Target, the Big-1 domain of the inverse autotransporter adhesin YeeJ from Escherichia coli O157:H7: EISLAASKDPVIANNNDLTTLTATVADTEGNAIANSEVTFTLPEDVRANFTLGDGGKVVTDTEGKAKVTLKGTKAGAHTVTASMAGGKSEQLVVNFI

Starting binder, an antibody Fv: VH: QVQLVQSGAEVKKPGASVKVSCKASGYTFTDYVMHWVRQAPGQGLEWMGYIGPLSGYAKYNEKFKGKATMTSDTSASTAYMELSSLRSDDTAVYYCARDGNYYYNYLKYWGQGTTVTVSS VL: DIVMTQSPSTLSASVGDRVTITCKASQSISSELAWYQQKPGKAPKLLISDATKLQSGVPSRFSGSGSGTEFTLTISSLQPDDFATYFCQQSDENIWTFGQGTKLEIK

Predicted structure:
Amino acid sequence: EISLAASKDPVIANNNDLTTLTATVADTEGNAIANSEVTFTLPEDVRANFTLGDGGKVVTDTEGKAKVTLKGTKAGAHTVTASMAGGKSEQLVVNFI
Amino acid sequence: QVQLVQSGAEVKKPGASVKVSCKASGYTFTDYVMHWVRQAPGQGLEWMGYIGPLSGYAKYNEKFKGKATMTSDTSASTAYMELSSLRSDDTAVYYCARDGNYYYNYLKYWGQGTTVTVSS
Amino acid sequence: DIVMTQSPSTLSASVGDRVTITCKASQSISSELAWYQQKPGKAPKLLISDATKLQSGVPSRFSGSGSGTEFTLTISSLQPDDFATYFCQQSDENIWTFGQGTKLEIK
Repeated sequence: EISLAASKDPVIANNNDLTTLTATVADTEGNAIANSEVTFTLPEDVRANFTLGDGGKVVTDTEGKAKVTLKGTKAGAHTVTASMAGGKSEQLVVNFI
Repeated sequence: QVQLVQSGAEVKKPGASVKVSCKASGYTFTDYVMHWVRQAPGQGLEWMGYIGPLSGYAKYNEKFKGKATMTSDTSASTAYMELSSLRSDDTAVYYCARDGNYYYNYLKYWGQGTTVTVSS
Repeated sequence: DIVMTQSPSTLSASVGDRVTITCKASQSISSELAWYQQKPGKAPKLLISDATKLQSGVPSRFSGSGSGTEFTLTISSLQPDDFATYFCQQSDENIWTFGQGTKLEIK
């Protein structure tokens, strides 16, 4: 099971203001799952407008949390996807102003 | 413009270690993972893994686990790849490479390569 | 693990020829396939991403096609600068795998 949150929303679309995206991964009993690979992405048509730290490629820590930074230049509501092996994913809308 | 400049050629004896550096410029170092790819003489390309400079997470091709250690120094915008317990079949050119701004899974920017020669 | 198999391993051709190189995946992949050119003593150069997307600065005589398990690189009219080794590469499932390479030689 995967959940996704942002530390800041909205974000200023000036390619400098950051939000931290956190994916939290747990088993069905709520136990944190460490060392799981998570890939963060944005829709292909807007990828040139946004930057994810480490290219969006991170692994969960001992608390089951995987974190990346996001900044961008395109205003509006944009959907971020956090994906894992086995086809599991979760989405979050982040607003840029 | 993006540049990846690698350390110079190394000649080592079996059993030694070598640490290859890759200094990045022209972009924010922590925005992208840095890949390492090897090419033995007369052979094809082999992906070794990548390091994420922001997180410190390194993903290894299973073939190179225990042989290669990938690290980075964000204050110096430099990625490192260390090979331990060198053998003659570790002789190769080692490249660092970064994906493109638009296409995260393709290696657009390459270092010039570092030749590591292991001979007894 | 996904295996990428290129054919042919070596190809001899003349300037002006149309050349096709094939790359086959051991299982279906998305269009996450790239083509690289490498000249002796040089780092590889990315030519095509996402199976068909020509990189900026790459001559239009290069094109890519395919999906699923079979992909091709075509050079429509071979130039002297095109004699090199070509590699395909897949990156599905966050694993990077190269084909074994195709050496394109002048005949």

The site centered on the target's Gly53–Asp54–Gly55 loop and the strands carrying Glu37, Lys57, Val59, Thr69 and Lys71, with Arg47 on a nearby helix. The heavy-chain CDRs made most of the contacts. Numbering runs sequentially along each chain, without an antibody scheme. All structures and outcomes here were predicted computationally, and none was tested experimentally.

## Mutant 1: heavy-chain Asp31 and Pro53

Heavy-chain Asp31 to Tyr (CDR-H1) was combined with Pro53 to Asn (CDR-H2). The aspartate had rested against target Thr51, shared a backbone hydrogen bond with Gly55 and formed a salt bridge with Lys71; the proline had grazed target Asp54. The predicted effect on binding was strongly unfavorable. No reliable pose emerged, and the pair alone could not show which mutation was responsible.

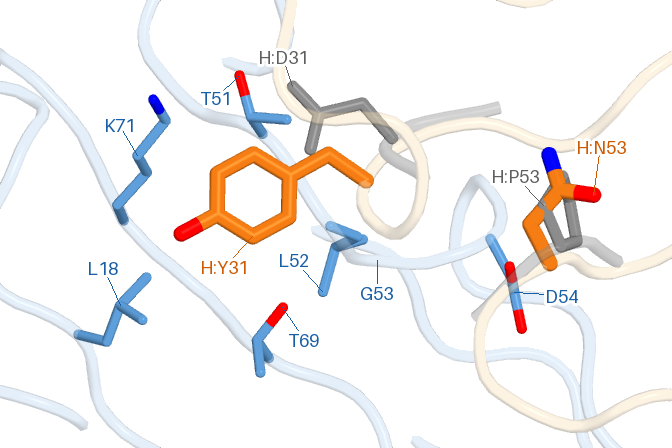
Heavy-chain Asp31 to Tyr and Pro53 to Asn, with old side chains gray, new ones orange and target residues, including Thr51, Asp54 and Lys71, blue. These views use one predicted model apiece and draw its polar contacts as dashes; only those that persist from model to model count as bonds in the text.

## Mutant 2: heavy-chain Val33

Heavy-chain Val33 to His changed a CDR-H1 residue that lay against target Asp54 and Lys57. Predicted binding stayed about level, and the starting design remained the current lead. Histidine kept both contacts and hydrogen-bonded to both backbones. Losses elsewhere, including the salt bridge to target Lys71, may have offset this.

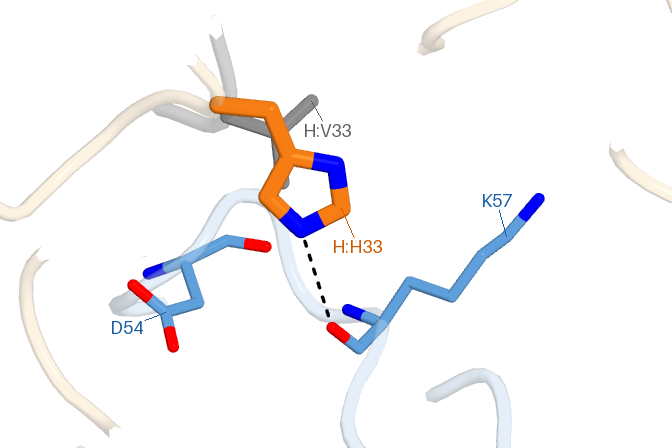
Heavy-chain Val33 to His, with target Asp54 and Lys57.

## Mutant 3: heavy-chain Thr30 and Gly52

Heavy-chain Thr30 to Asn (CDR-H1) came with Gly52 to Asn (CDR-H2). The threonine had shared a backbone hydrogen bond with target Asp54, which the glycine only brushed. Introducing the pair was predicted to lower binding sharply. The binder could not be placed with confidence. A side chain replacing glycine may have crowded the loop, but neither mutation was tried alone.

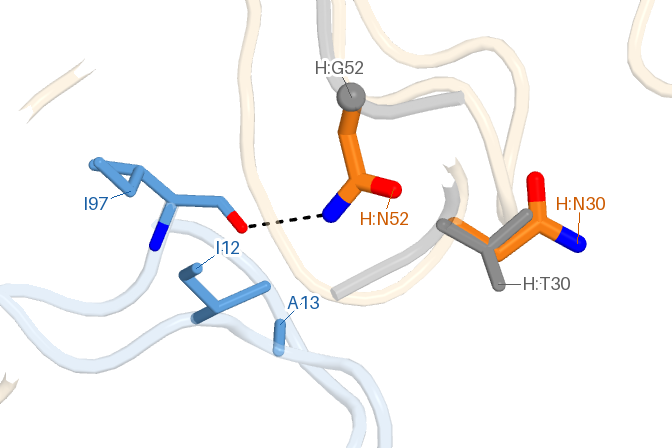
Heavy-chain Thr30 to Asn and Gly52 to Asn, with the old binder overlaid on the new pose near target Ile12, Ala13 and Ile97.

## Mutant 4: heavy-chain Asp31

Heavy-chain Asp31 to Tyr, now alone, replaced the residue touching target Thr51, Gly55 and Lys71. For modelled binding, this was highly unfavorable. Again there was no dependable pose, so tyrosine was enough to cause a setback like that of mutant 1. A bulky, neutral ring probably suited this spot less than a small carboxylate paired with lysine.

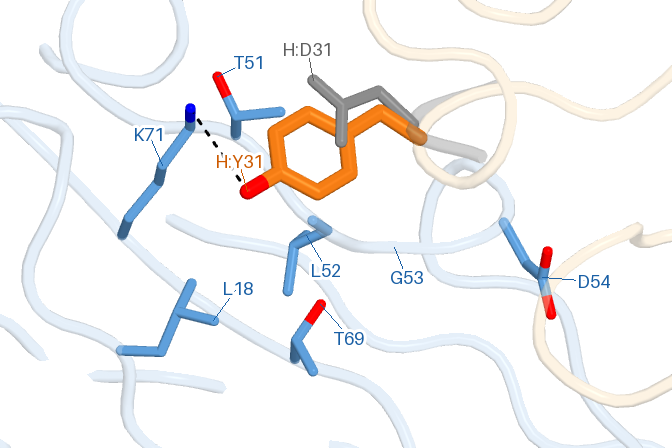
Heavy-chain Asp31 to Tyr, with target Thr51, Asp54 and Lys71.

## Mutant 5: heavy-chain Tyr103

Heavy-chain Tyr103 to Pro removed a CDR-H3 ring that scarcely reached target Glu44. The computed verdict was improved binding, and this mutant became the current lead. Proline made no consistent target contact, and heavy-chain Tyr102 left target Ala48. The contacts did not explain the gain; proline may have restrained the loop in a useful shape.

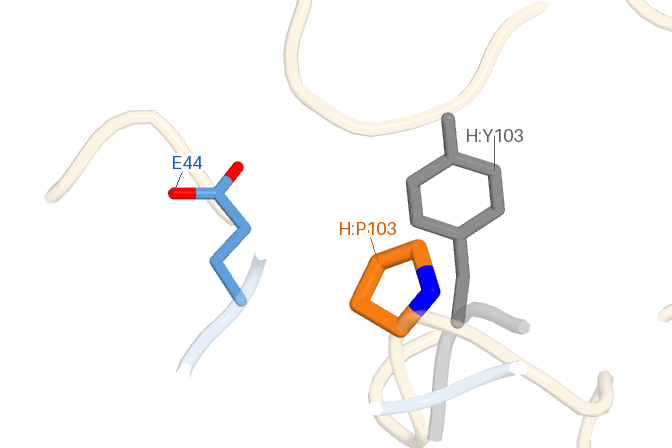
Heavy-chain Tyr103 to Pro, with target Glu44.

## Mutant 6: heavy-chain Thr30 and Asp99

Heavy-chain Thr30 to Ile was paired with Asp99 to Tyr (CDR-H3). The threonine's backbone had bonded to target Asp54, and the aspartate had formed a salt bridge with target Lys57. The predicted effect was a large loss of binding, with no trustworthy pose. Removing the charge partner of Lys57 was a plausible cause, though it was not isolated.

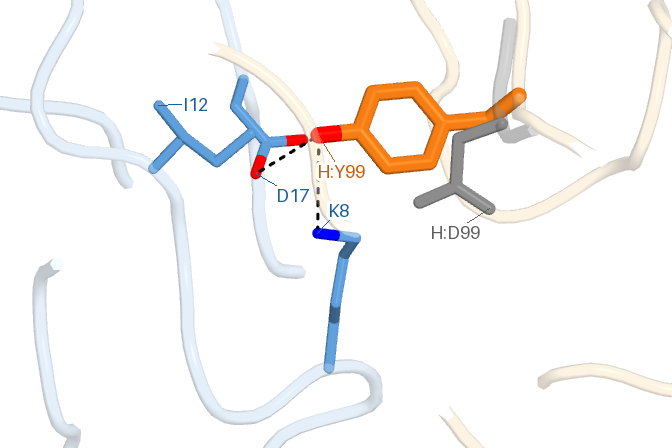
Heavy-chain Asp99 to Tyr, with the old binder overlaid on the new pose near target Lys8, Ile12 and Asp17.

## Mutant 7: heavy-chain Val33 and Leu54

Heavy-chain Val33 to Leu came with Leu54 to Gln (CDR-H2). The valine had touched target Asp54 and Lys57; the old leucine had lain against target Gly53 and bonded through its backbone to Asp54. Predicted binding rose greatly, and both mutations joined the current lead.

Heavy-chain Leu33 kept valine's partners. Gln54 kept its predecessor's contacts, added packing against target Asp54 and Thr69, and hydrogen-bonded to the side chain and backbone of Thr69. Fuller packing by leucine, the amide's new bonds, or both could have helped.

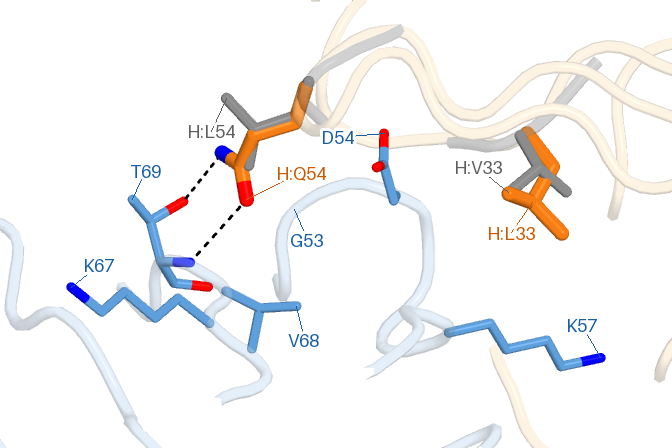
Heavy-chain Val33 to Leu and Leu54 to Gln, with target Gly53, Asp54, Lys57 and Thr69.

## Mutant 8: heavy-chain Pro53

Heavy-chain Pro53 to Ala altered a residue in only glancing contact with target Asp54. Introducing it lowered predicted binding, so proline stayed. Alanine gained a backbone hydrogen bond to target Asp54, while heavy-chain Gln54 stopped packing there. Proline's rigidity may have been worth more than the added bond.

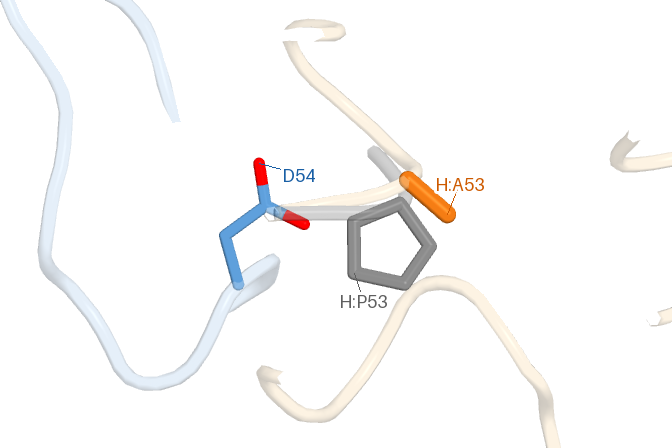
Heavy-chain Pro53 to Ala, with target Asp54.

## Mutant 9: heavy-chain Tyr57

Heavy-chain Tyr57 to Trp enlarged a CDR-H2 ring that rested on target Val59. The prediction was favorable, and tryptophan was carried forward. It spread across target Glu37, Lys57, Val58 and Val59. The broader ring probably covered these strands better, outweighing a lost hydrogen bond between heavy-chain Asn105 and target Lys57.

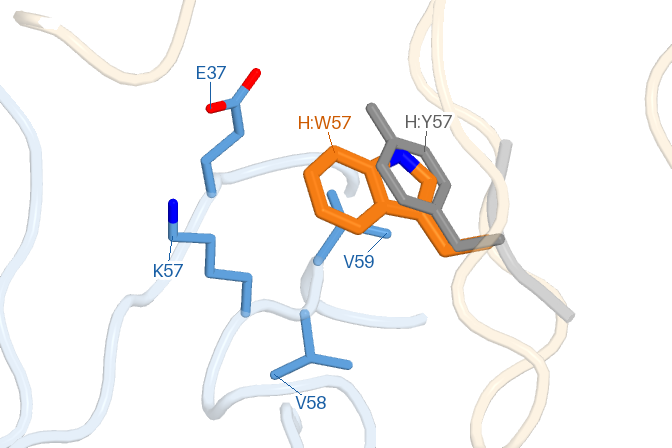
Heavy-chain Tyr57 to Trp, with target Glu37, Lys57, Val58 and Val59.

## Mutant 10: light-chain Trp96

Light-chain Trp96 to Tyr changed a CDR-L3 residue that by now only skimmed target Lys57. The verdict was essentially unchanged predicted binding, and the current lead stood. Tyrosine hydrogen-bonded to that lysine, but light-chain Asn94 lost its bond to target Glu37, perhaps an even trade.

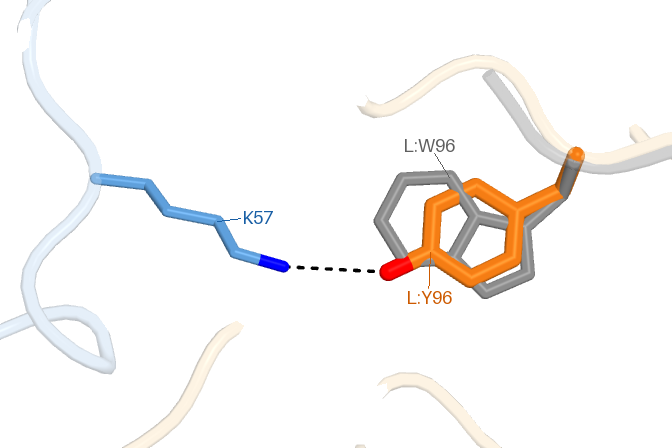
Light-chain Trp96 to Tyr, with target Lys57.

## Mutant 11: heavy-chain Leu33

Heavy-chain Leu33 to Glu put a charge where leucine met target Asp54 and Lys57. The computed effect on binding was strongly unfavorable. Glutamate formed a salt bridge with the lysine but no longer packed against the aspartate. Burying a carboxylate near target Asp54 likely cost more than the bridge returned.

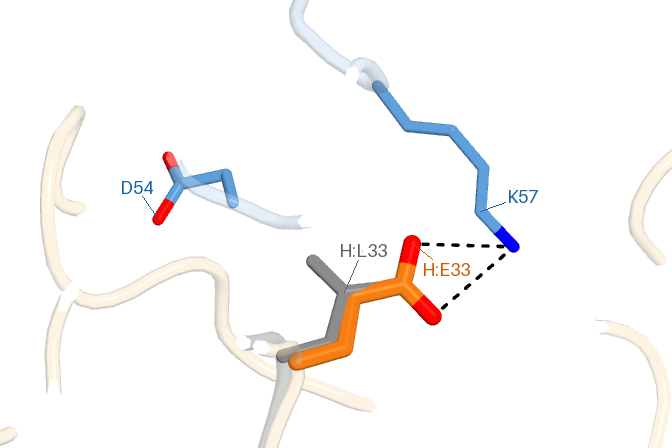
Heavy-chain Leu33 to Glu, with target Asp54 and Lys57.

## Mutant 12: heavy-chain Asp31 and Tyr102

Heavy-chain Asp31 to His was combined with Tyr102 to Asp (CDR-H3). The original aspartate had engaged target Thr51, Gly55 and Lys71, and the tyrosine had leaned on target Arg47. Predicted binding fell steeply. Histidine kept the Thr51 and Gly55 contacts but lost the salt bridge, while the new aspartate hardly reached target Glu44, Arg47 and Ala48. The missing bridge fitted mutant 4, although either mutation could have contributed.

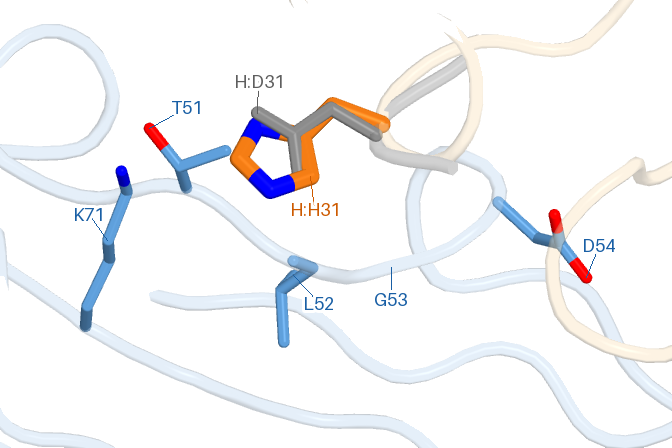
Heavy-chain Asp31 to His, with target Thr51, Asp54 and Lys71.

## Mutant 13: light-chain Asn94

Light-chain Asn94 to Ile replaced a CDR-L3 amide that hydrogen-bonded to target Glu37 and Lys57 and lay against the latter. Introducing it was predicted to weaken binding. Isoleucine found no lasting contact, probably because a nonpolar side chain could not bond to these charged groups.

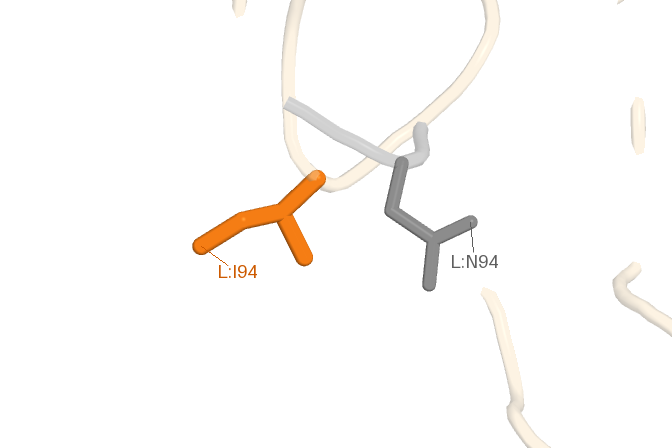
Light-chain Asn94 to Ile, with the old binder overlaid on the new pose and no target residue near enough to draw.

## Mutant 14: heavy-chain Ser55

Heavy-chain Ser55 to Asn lengthened a CDR-H2 residue that bonded to target Asp54 through both backbone and side chain. For modelled binding, it proved very unfavorable. Asparagine kept both bonds and also reached target Val58 and the Lys67 backbone, so its own contacts did not explain the drop. Its bulk may have shifted the binder, since target Glu37 lost packing from heavy-chain Lys59 and its bond to light-chain Asn94.

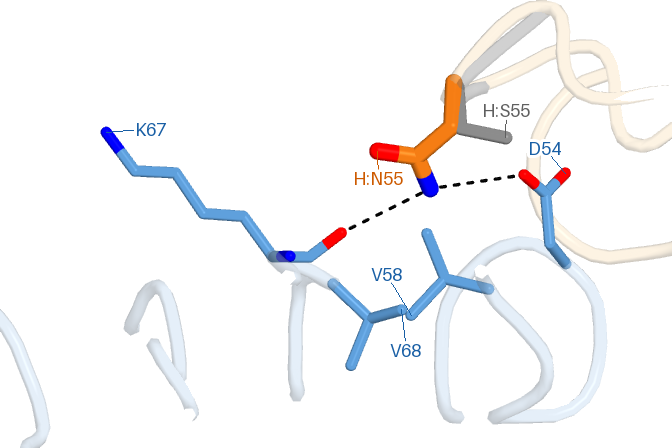
Heavy-chain Ser55 to Asn, with target Asp54, Val58, Lys67 and Val68.

## Mutant 15: heavy-chain Gln54

Heavy-chain Gln54 to Leu restored the starting residue where glutamine touched target Gly53, Asp54 and Thr69. The verdict was slightly reduced predicted binding, so glutamine stayed. Leucine kept the packing but lost the hydrogen bonds to Thr69. The small penalty suggested that these bonds helped modestly and that heavy-chain Leu33 supplied much of the gain in mutant 7, though the background had since changed.

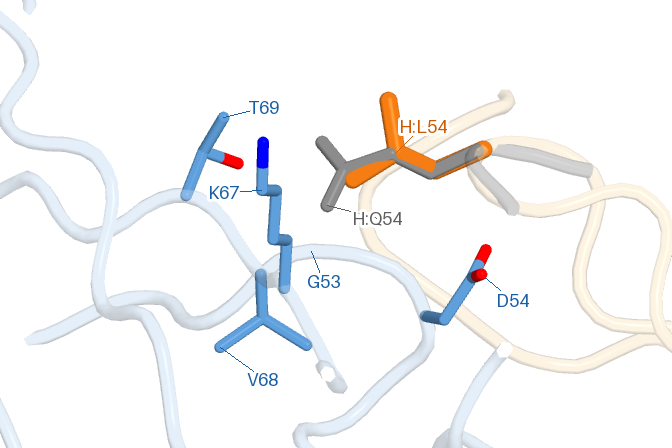
Heavy-chain Gln54 to Leu, with target Gly53, Asp54 and Thr69.

## The final design and what the predictions favored

Mutant 9 was the best design overall: VH: QVQLVQSGAEVKKPGASVKVSCKASGYTFTDYLMHWVRQAPGQGLEWMGYIGPQSGWAKYNEKFKGKATMTSDTSASTAYMELSSLRSDDTAVYYCARDGNYPYNYLKYWGQGTTVTVSS VL: DIVMTQSPSTLSASVGDRVTITCKASQSISSELAWYQQKPGKAPKLLISDATKLQSGVPSRFSGSGSGTEFTLTISSLQPDDFATYFCQQSDENIWTFGQGTKLEIK

It carried heavy-chain Val33 to Leu, Leu54 to Gln, Tyr57 to Trp and Tyr103 to Pro. Its predicted binding was far better than the starting design's, and its interface was modelled with confidence.

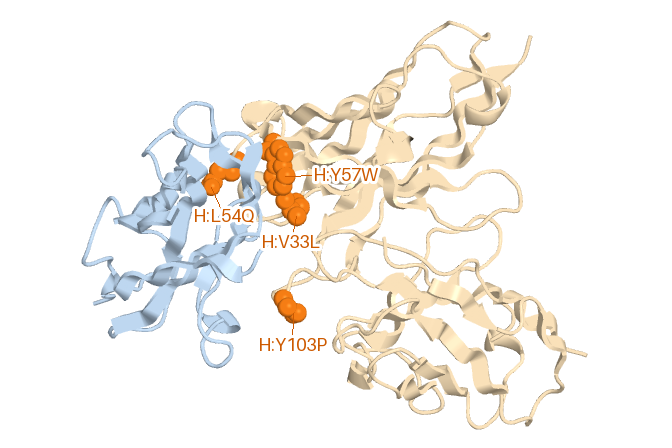
The final complex, with the target pale blue, the binder pale orange and side chains changed from the start as orange spheres.

The predictions favored a close fit around the target's Gly53–Gly55 loop and Lys57. On the heavy chain, that meant an acidic residue at 31 facing target Lys71, an uncharged aliphatic one at 33, and a small hydrogen-bonding one at 55. A broad aromatic at 57 covered the strands, and a long amide at 54 added a little by reaching target Thr69. Proline was preferred at heavy-chain 53 and 103 despite little direct contact. Light-chain Asn94 supplied polar contacts to target Glu37 and Lys57, while heavy-chain Lys59, never varied, paired with Glu37.

The predictions argued against tyrosine at heavy-chain 31, a negative charge at 33, enlarging 55 to asparagine, and a hydrophobic residue at light-chain 94. Heavy-chain Thr30, Gly52, Asp99 and Tyr102 changed only within unfavorable pairs, so keeping them was the cautious choice. An added hydrogen bond or salt bridge often brought no predicted gain when existing contacts were lost along with it.